Side-chain swaps in a minibinder against Marinobacterium 6-phosphogluconolactonase

Target sequence: MNKLELHTELNQAIELKQFDQREALEAALCTRIGERLAESLERRGEAALVVSGGRTPAALFERLSRLPLAWSNVTVTLADERWVDEQHQDSNARTVRTHLLQNHAAQARFLPLVNEADTPHEGQAITEHALTQLPRVIDVVVLGMGEDGHTASFFPHAPELAQALDPKPASDCVAVTPPAAPWHRITLTLPRLLASREIIVHLCGESKLPVLQQALAVGPIAQMPIRAVLRQKKTPVAIYWAP

Starting binder sequence, 94 residues: SEIAEIFREYLREEMEELGAGGVYAEMRWFAASQGLDDIDDLLDEDNDEEAFEFMENLGLANLDEIDIDSLTEEERIEILEIFRDFLREKLEER

The binder meets the enzyme mainly through its second and fourth helices. From helix 2, A25, E26, R28, W29 and A32 cover two neighboring stretches of the target, one running from A162 to P167 and the other from P220 to A222. From helix 4, N57 and L58 reach target L10, G219 and P220, and L18 of helix 1 also lies against that proline. All structures and binding effects described here are computed, and none is measured. Each step alters the best design so far and is compared with it.

Step 1 combines R28F and K90Y. Binder R28 lies along target D166 and P167 and forms a salt bridge with D166, while K90, in helix 5, makes no lasting contact. The pair is predicted to diminish binding sharply, and the variant has no reliable placement on the target. Phenylalanine cannot pair with a carboxylate, so the lost salt bridge is a plausible cause, although K90Y may contribute.

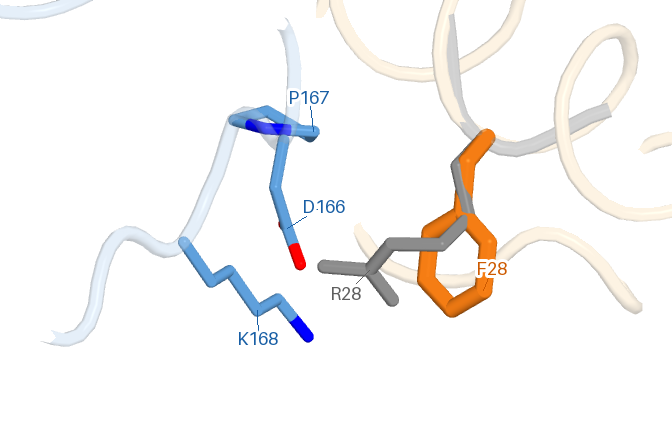
R28F beside target D166, P167 and K168, with the old side chain in gray, the new one in orange and target residues in blue. The close-ups each come from a single predicted structure, whose polar contacts are dashed; the description keeps to bonds found in a majority of the models.

Step 2 makes the single swap L58F, replacing a leucine that rests against target P220. This is computed to be strongly unfavorable, leaving the binding mode uncertain. Both side chains are hydrophobic, which suggests a problem of shape: a broad, rigid ring may not fit where leucine does.

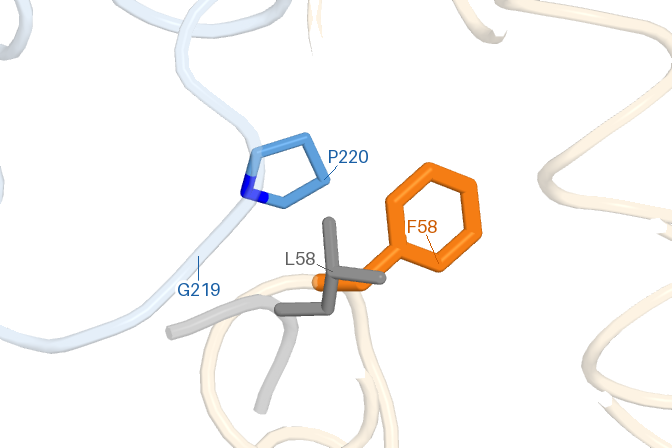
L58F with target G219 and P220.

In step 3, A32R and Q34D alter helix 2, where A32 touches target P167 and Q34 only grazes target K233. Together they are expected to reduce affinity greatly. No dependable complex emerges. Arginine could crowd the close approach to P167 and be repelled by nearby target K168, but its effect cannot be separated from that of Q34D.

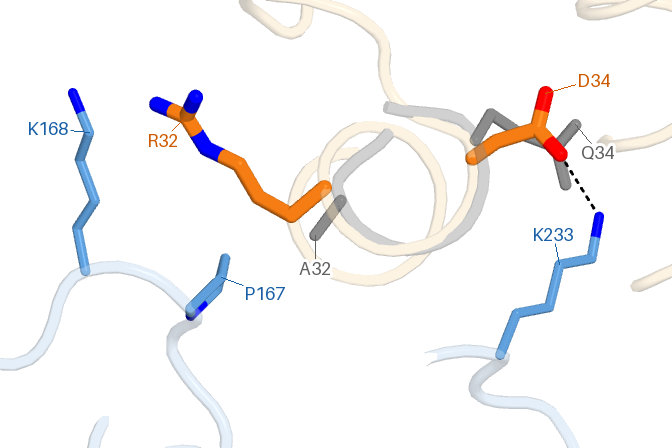
A32R and Q34D near target P167, K168 and K233.

Step 4 pairs E17D with E26P. Binder E17, in helix 1, brushes target H157, whereas E26 lies against target P220 and I221 and hydrogen-bonds to the backbone of I221 and A222. The variant is predicted to be very harmful to binding and finds no settled position. E26P is the likelier cause, since proline removes the carboxylate and also tends to break a helix.

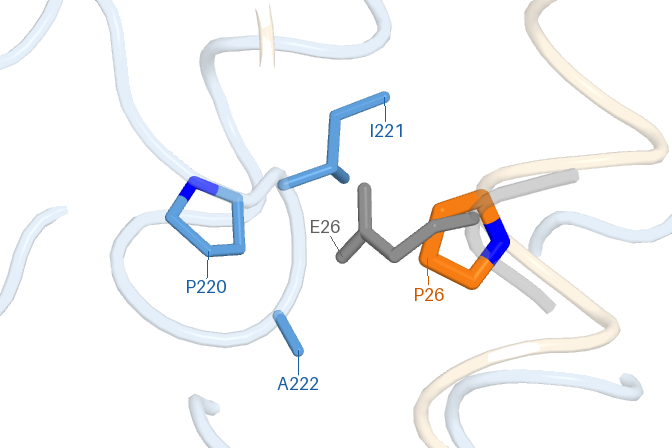
E26P, overlaid on the earlier design's pose, with target P220, I221 and A222.

Step 5 tries E26M with D37Y, replacing the same backbone-bonded glutamate and a loop residue that skims target K168. These swaps are expected to hurt binding badly, and the docking is again unresolved. Methionine suits a helix and has similar reach, but it is a poor hydrogen-bond acceptor, which may matter here. A contribution from D37Y remains possible.

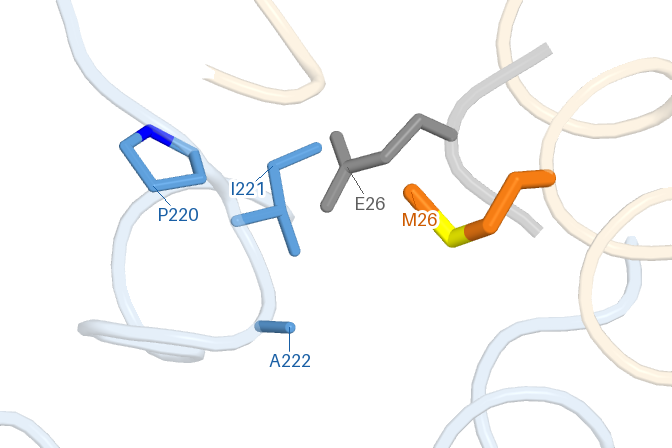
E26M against target P220, I221 and A222.

In step 6, E26K alone changes the binder's contact with target P220, I221 and A222. The charge reversal is computed to be highly unfavorable and yields no trustworthy arrangement. Target I221 and A222 begin a helix, where exposed backbone NH groups typically welcome a negative acceptor. Glutamate probably caps that helix end, a role lysine cannot fill.

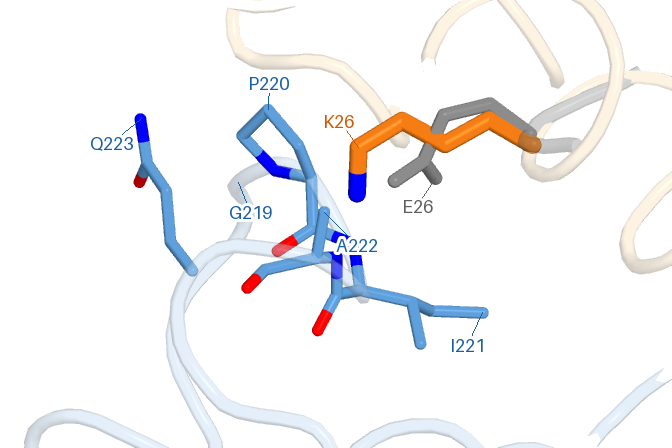
E26K, overlaid on the earlier design's pose, with target G219 through Q223.

Step 7 introduces E17S and S33G at positions that lightly touch target H157 and K233, respectively. Binding is predicted to diminish steeply, with no well-defined complex. Such faint contacts do not explain the loss, although glycine might loosen helix 2, which carries much of the interface.

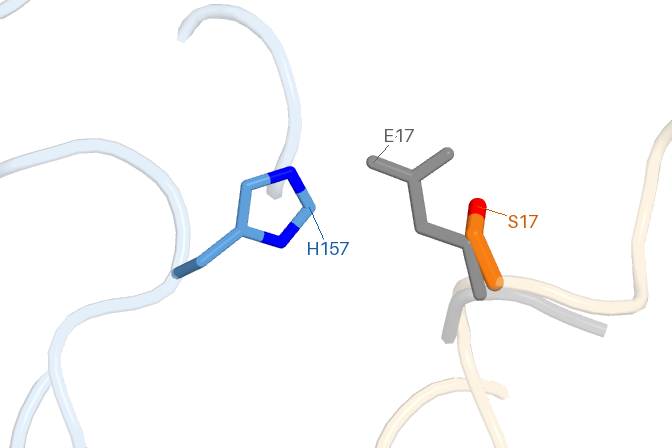
E17S near target H157.

Step 8 combines E26A and L58I. Both original residues touch target P220, and E26 also bonds to the adjoining backbone. A large reduction in affinity is expected, and the binder cannot be placed with assurance. Alanine, like the other replacements at position 26, lacks a capping carboxylate. The branching of isoleucine may add a poor fit, but this pair cannot show that.

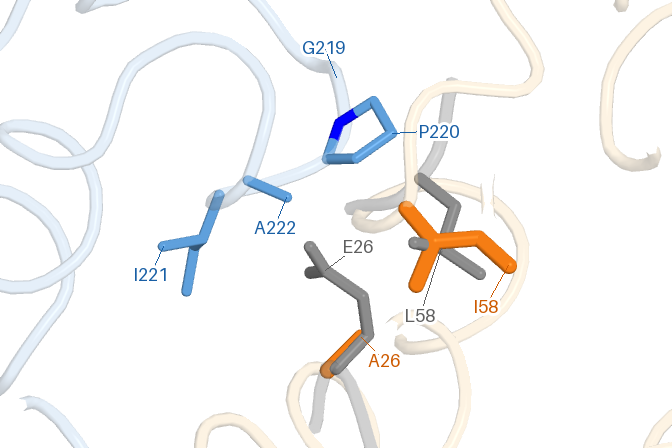
E26A and L58I, overlaid on the earlier design's pose, with target G219 through A222.

Step 9 makes the swap E56V in helix 4, where the glutamate has only glancing contact with target L10 and V218. It is predicted to boost binding, and this variant becomes the best design so far. V56 still only brushes V218, so direct contacts do not account for the gain. Removing a charge from beside hydrophobic target residues may lower the cost of excluding water.

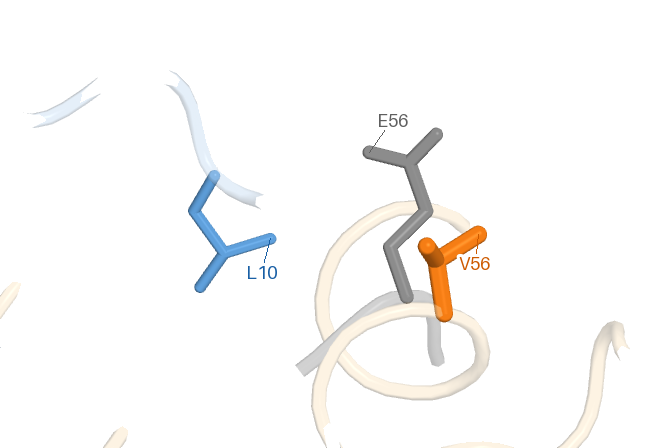
E56V near target L10.

Step 10 applies N57I and G59R. In the design carrying V56, binder N57 touches target L10, makes a backbone-to-backbone hydrogen bond with G219 and also hydrogen-bonds to R231. Binder G59, in the following loop, skims target V218 and G219. The combination is computed to be severely unfavorable, and its position on the target is indeterminate. Isoleucine offers R231 no polar side chain, and arginine may strain a turn suited to glycine; either could be responsible.

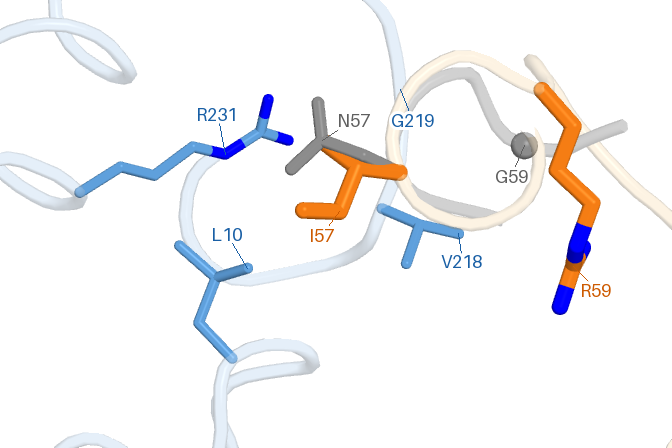
N57I and G59R with target L10, V218, G219 and R231.

Step 11 joins L18Q and N57P. Binder L18 lies against target P220, and N57 links to target L10, G219 and R231. The swaps are expected to hurt binding considerably, and no credible pose results. Proline could distort the backbone that bonds to G219, while glutamine puts a polar group into the hydrophobic cover over P220.

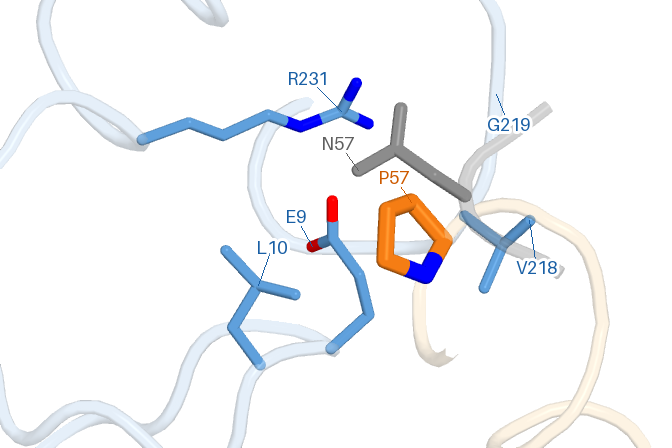
N57P among target L10, V218, G219 and R231.

In step 12, W29L and V56Y replace a tryptophan that spans target L161, A162, L165 and I221, and the valine at the edge of target V218. The pair is predicted to be harmful, though less so than the earlier losses. L29 retains L165 and I221 but loses L161 and A162, and Y56 now leans on target L10. Leucine probably covers too little of this hydrophobic patch, although the tyrosine's part is unknown.

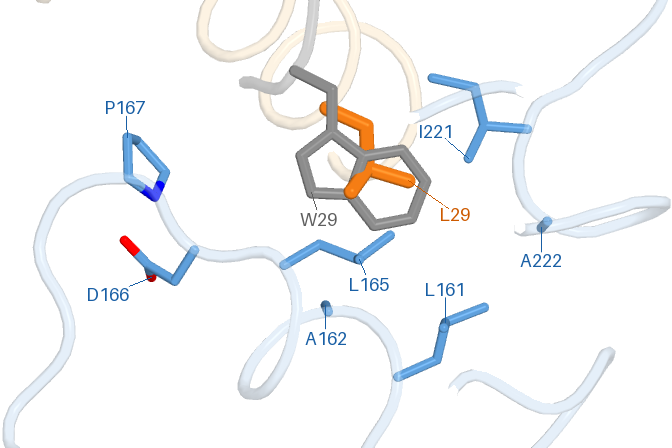
W29L with target L161, A162, L165 and I221.

Step 13 tests V56I with L58Y, at residues that respectively graze target V218 and rest on target P220. Affinity is expected to fall heavily, and the complex is left undefined. V56I is a modest change at the rim, so suspicion falls on the tyrosine, whose ring resembles the phenylalanine of step 2.

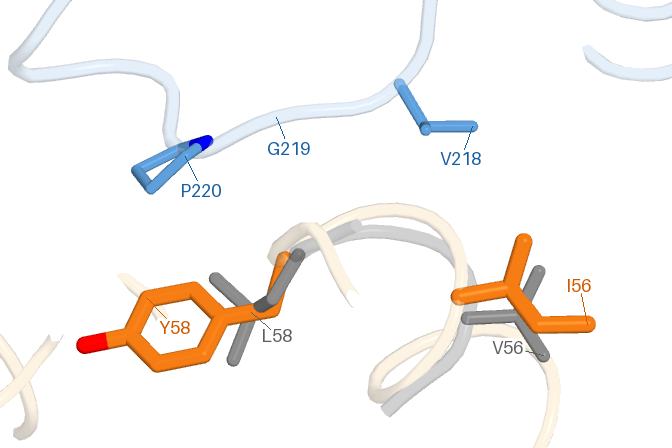
L58Y and V56I with target V218, G219 and P220.

Step 14 combines W29M and A32M, changing the tryptophan on the hydrophobic patch and the alanine against target P167. This is computed to be markedly unfavorable. M29 keeps target L165 and I221 but exchanges L161 and A162 for L190 and A228. M32 still touches P167, and binder R28 gains contact with target K168. The new contacts evidently do not compensate: a flexible chain may substitute poorly for the flat indole, or the larger residue at position 32 may displace the helix.

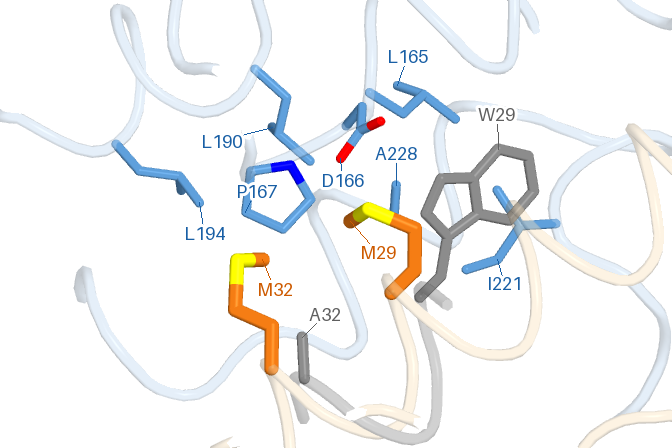
W29M and A32M with target L165, P167, L190, I221 and A228.

Step 15 introduces Q34E and N57E. Binder Q34 has no persistent contact at this stage, and N57 engages target L10, G219 and R231. The swaps are expected to enhance affinity, and both are carried forward alongside V56. E34 forms a salt bridge with target K233, while E57 keeps the backbone bond to G219 and lies against R231. Added negative charge probably complements this basic target edge, though neither swap can be credited alone.

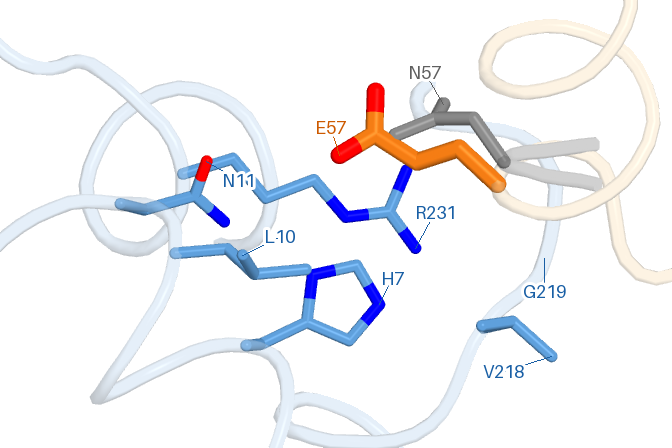
N57E with target L10, V218, G219 and R231.

Step 16 pairs R28N with V56M, replacing the arginine bridged to target D166 and the valine that brushes target V218. The result is predicted to be very harmful to binding. N28 touches target P167 but makes no salt bridge, M56 skims target L10 and V218, and binder A25 picks up contact with target A162. As in step 1, losing the charge pair is the likely explanation, although R28 is again not changed in isolation.

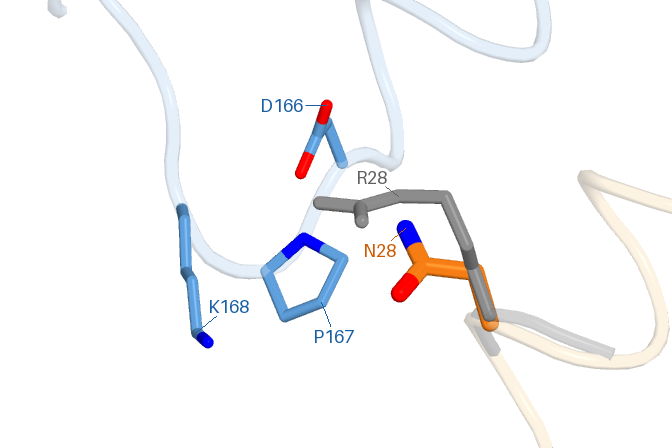
R28N beside target D166, P167 and K168.

In step 17, E34M and L58Y replace the binder's partners for target K233 and P220. Binding is predicted to diminish drastically, with no convincing placement. Methionine cannot keep the salt bridge, and position 58 again receives an aromatic ring, so both may contribute.

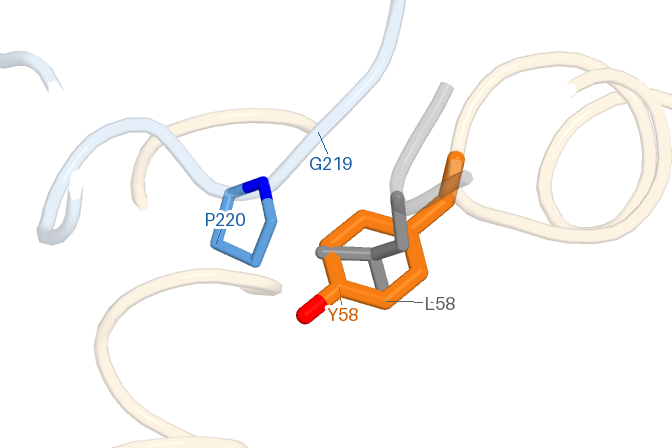
L58Y, overlaid on the earlier design's pose, with target G219 and P220.

Step 18 makes the swaps S33N and E53A. Binder S33 just reaches target K233, and E53, in helix 4, has no regular partner on the target. The pair is predicted to be helpful, and both swaps are kept. N33 rests against target Q232, while A53 remains out of steady contact. The longer polar side chain may fill out the rim, although an indirect benefit from the helix-favoring alanine is also possible.

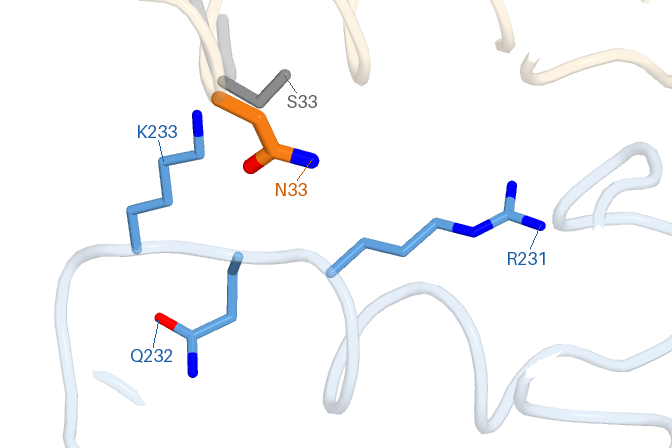
S33N with target R231, Q232 and K233.

The design from step 18 is the best overall, carrying S33N, Q34E, E53A, E56V and N57E, and is computed to be far more favorable than the start. Its interface is predicted with confidence. In this model, binder E57 touches target L10 and forms a salt bridge with R231, and binder W29 hydrogen-bonds to the backbone of target L165.

Final binder sequence: SEIAEIFREYLREEMEELGAGGVYAEMRWFAANEGLDDIDDLLDEDNDEEAFAFMVELGLANLDEIDIDSLTEEERIEILEIFRDFLREKLEER

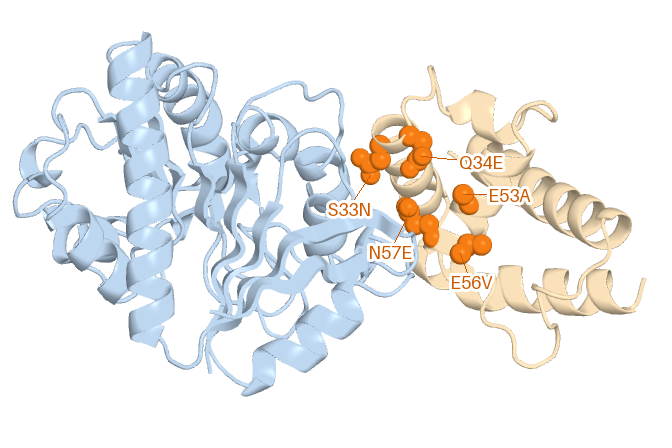
The final complex, with the target in pale blue, the binder in pale orange and side chains that differ from the start as orange spheres.

For this target, the predictions favor a conserved core with a charge-matched rim. The core calls for glutamate at binder position 26 to meet the backbone of target I221 and A222, and leucine at 58 against target P220; single swaps support both. Evidence from paired swaps points to keeping L18 on the same proline, a broad tryptophan at 29 over target A162, L165 and I221, a small residue at 32 against P167, and arginine at 28 opposite D166. At the rim, the predictions favor valine over glutamate at 56 and, with the same caution about pairs, glutamates at 34 and 57 facing target K233 and R231 and asparagine at 33 beside Q232. They disfavor removing the carboxylate at 26, aromatic rings at 58 and, less certainly, neutral residues at 28 or proline and glycine within the contacting helices.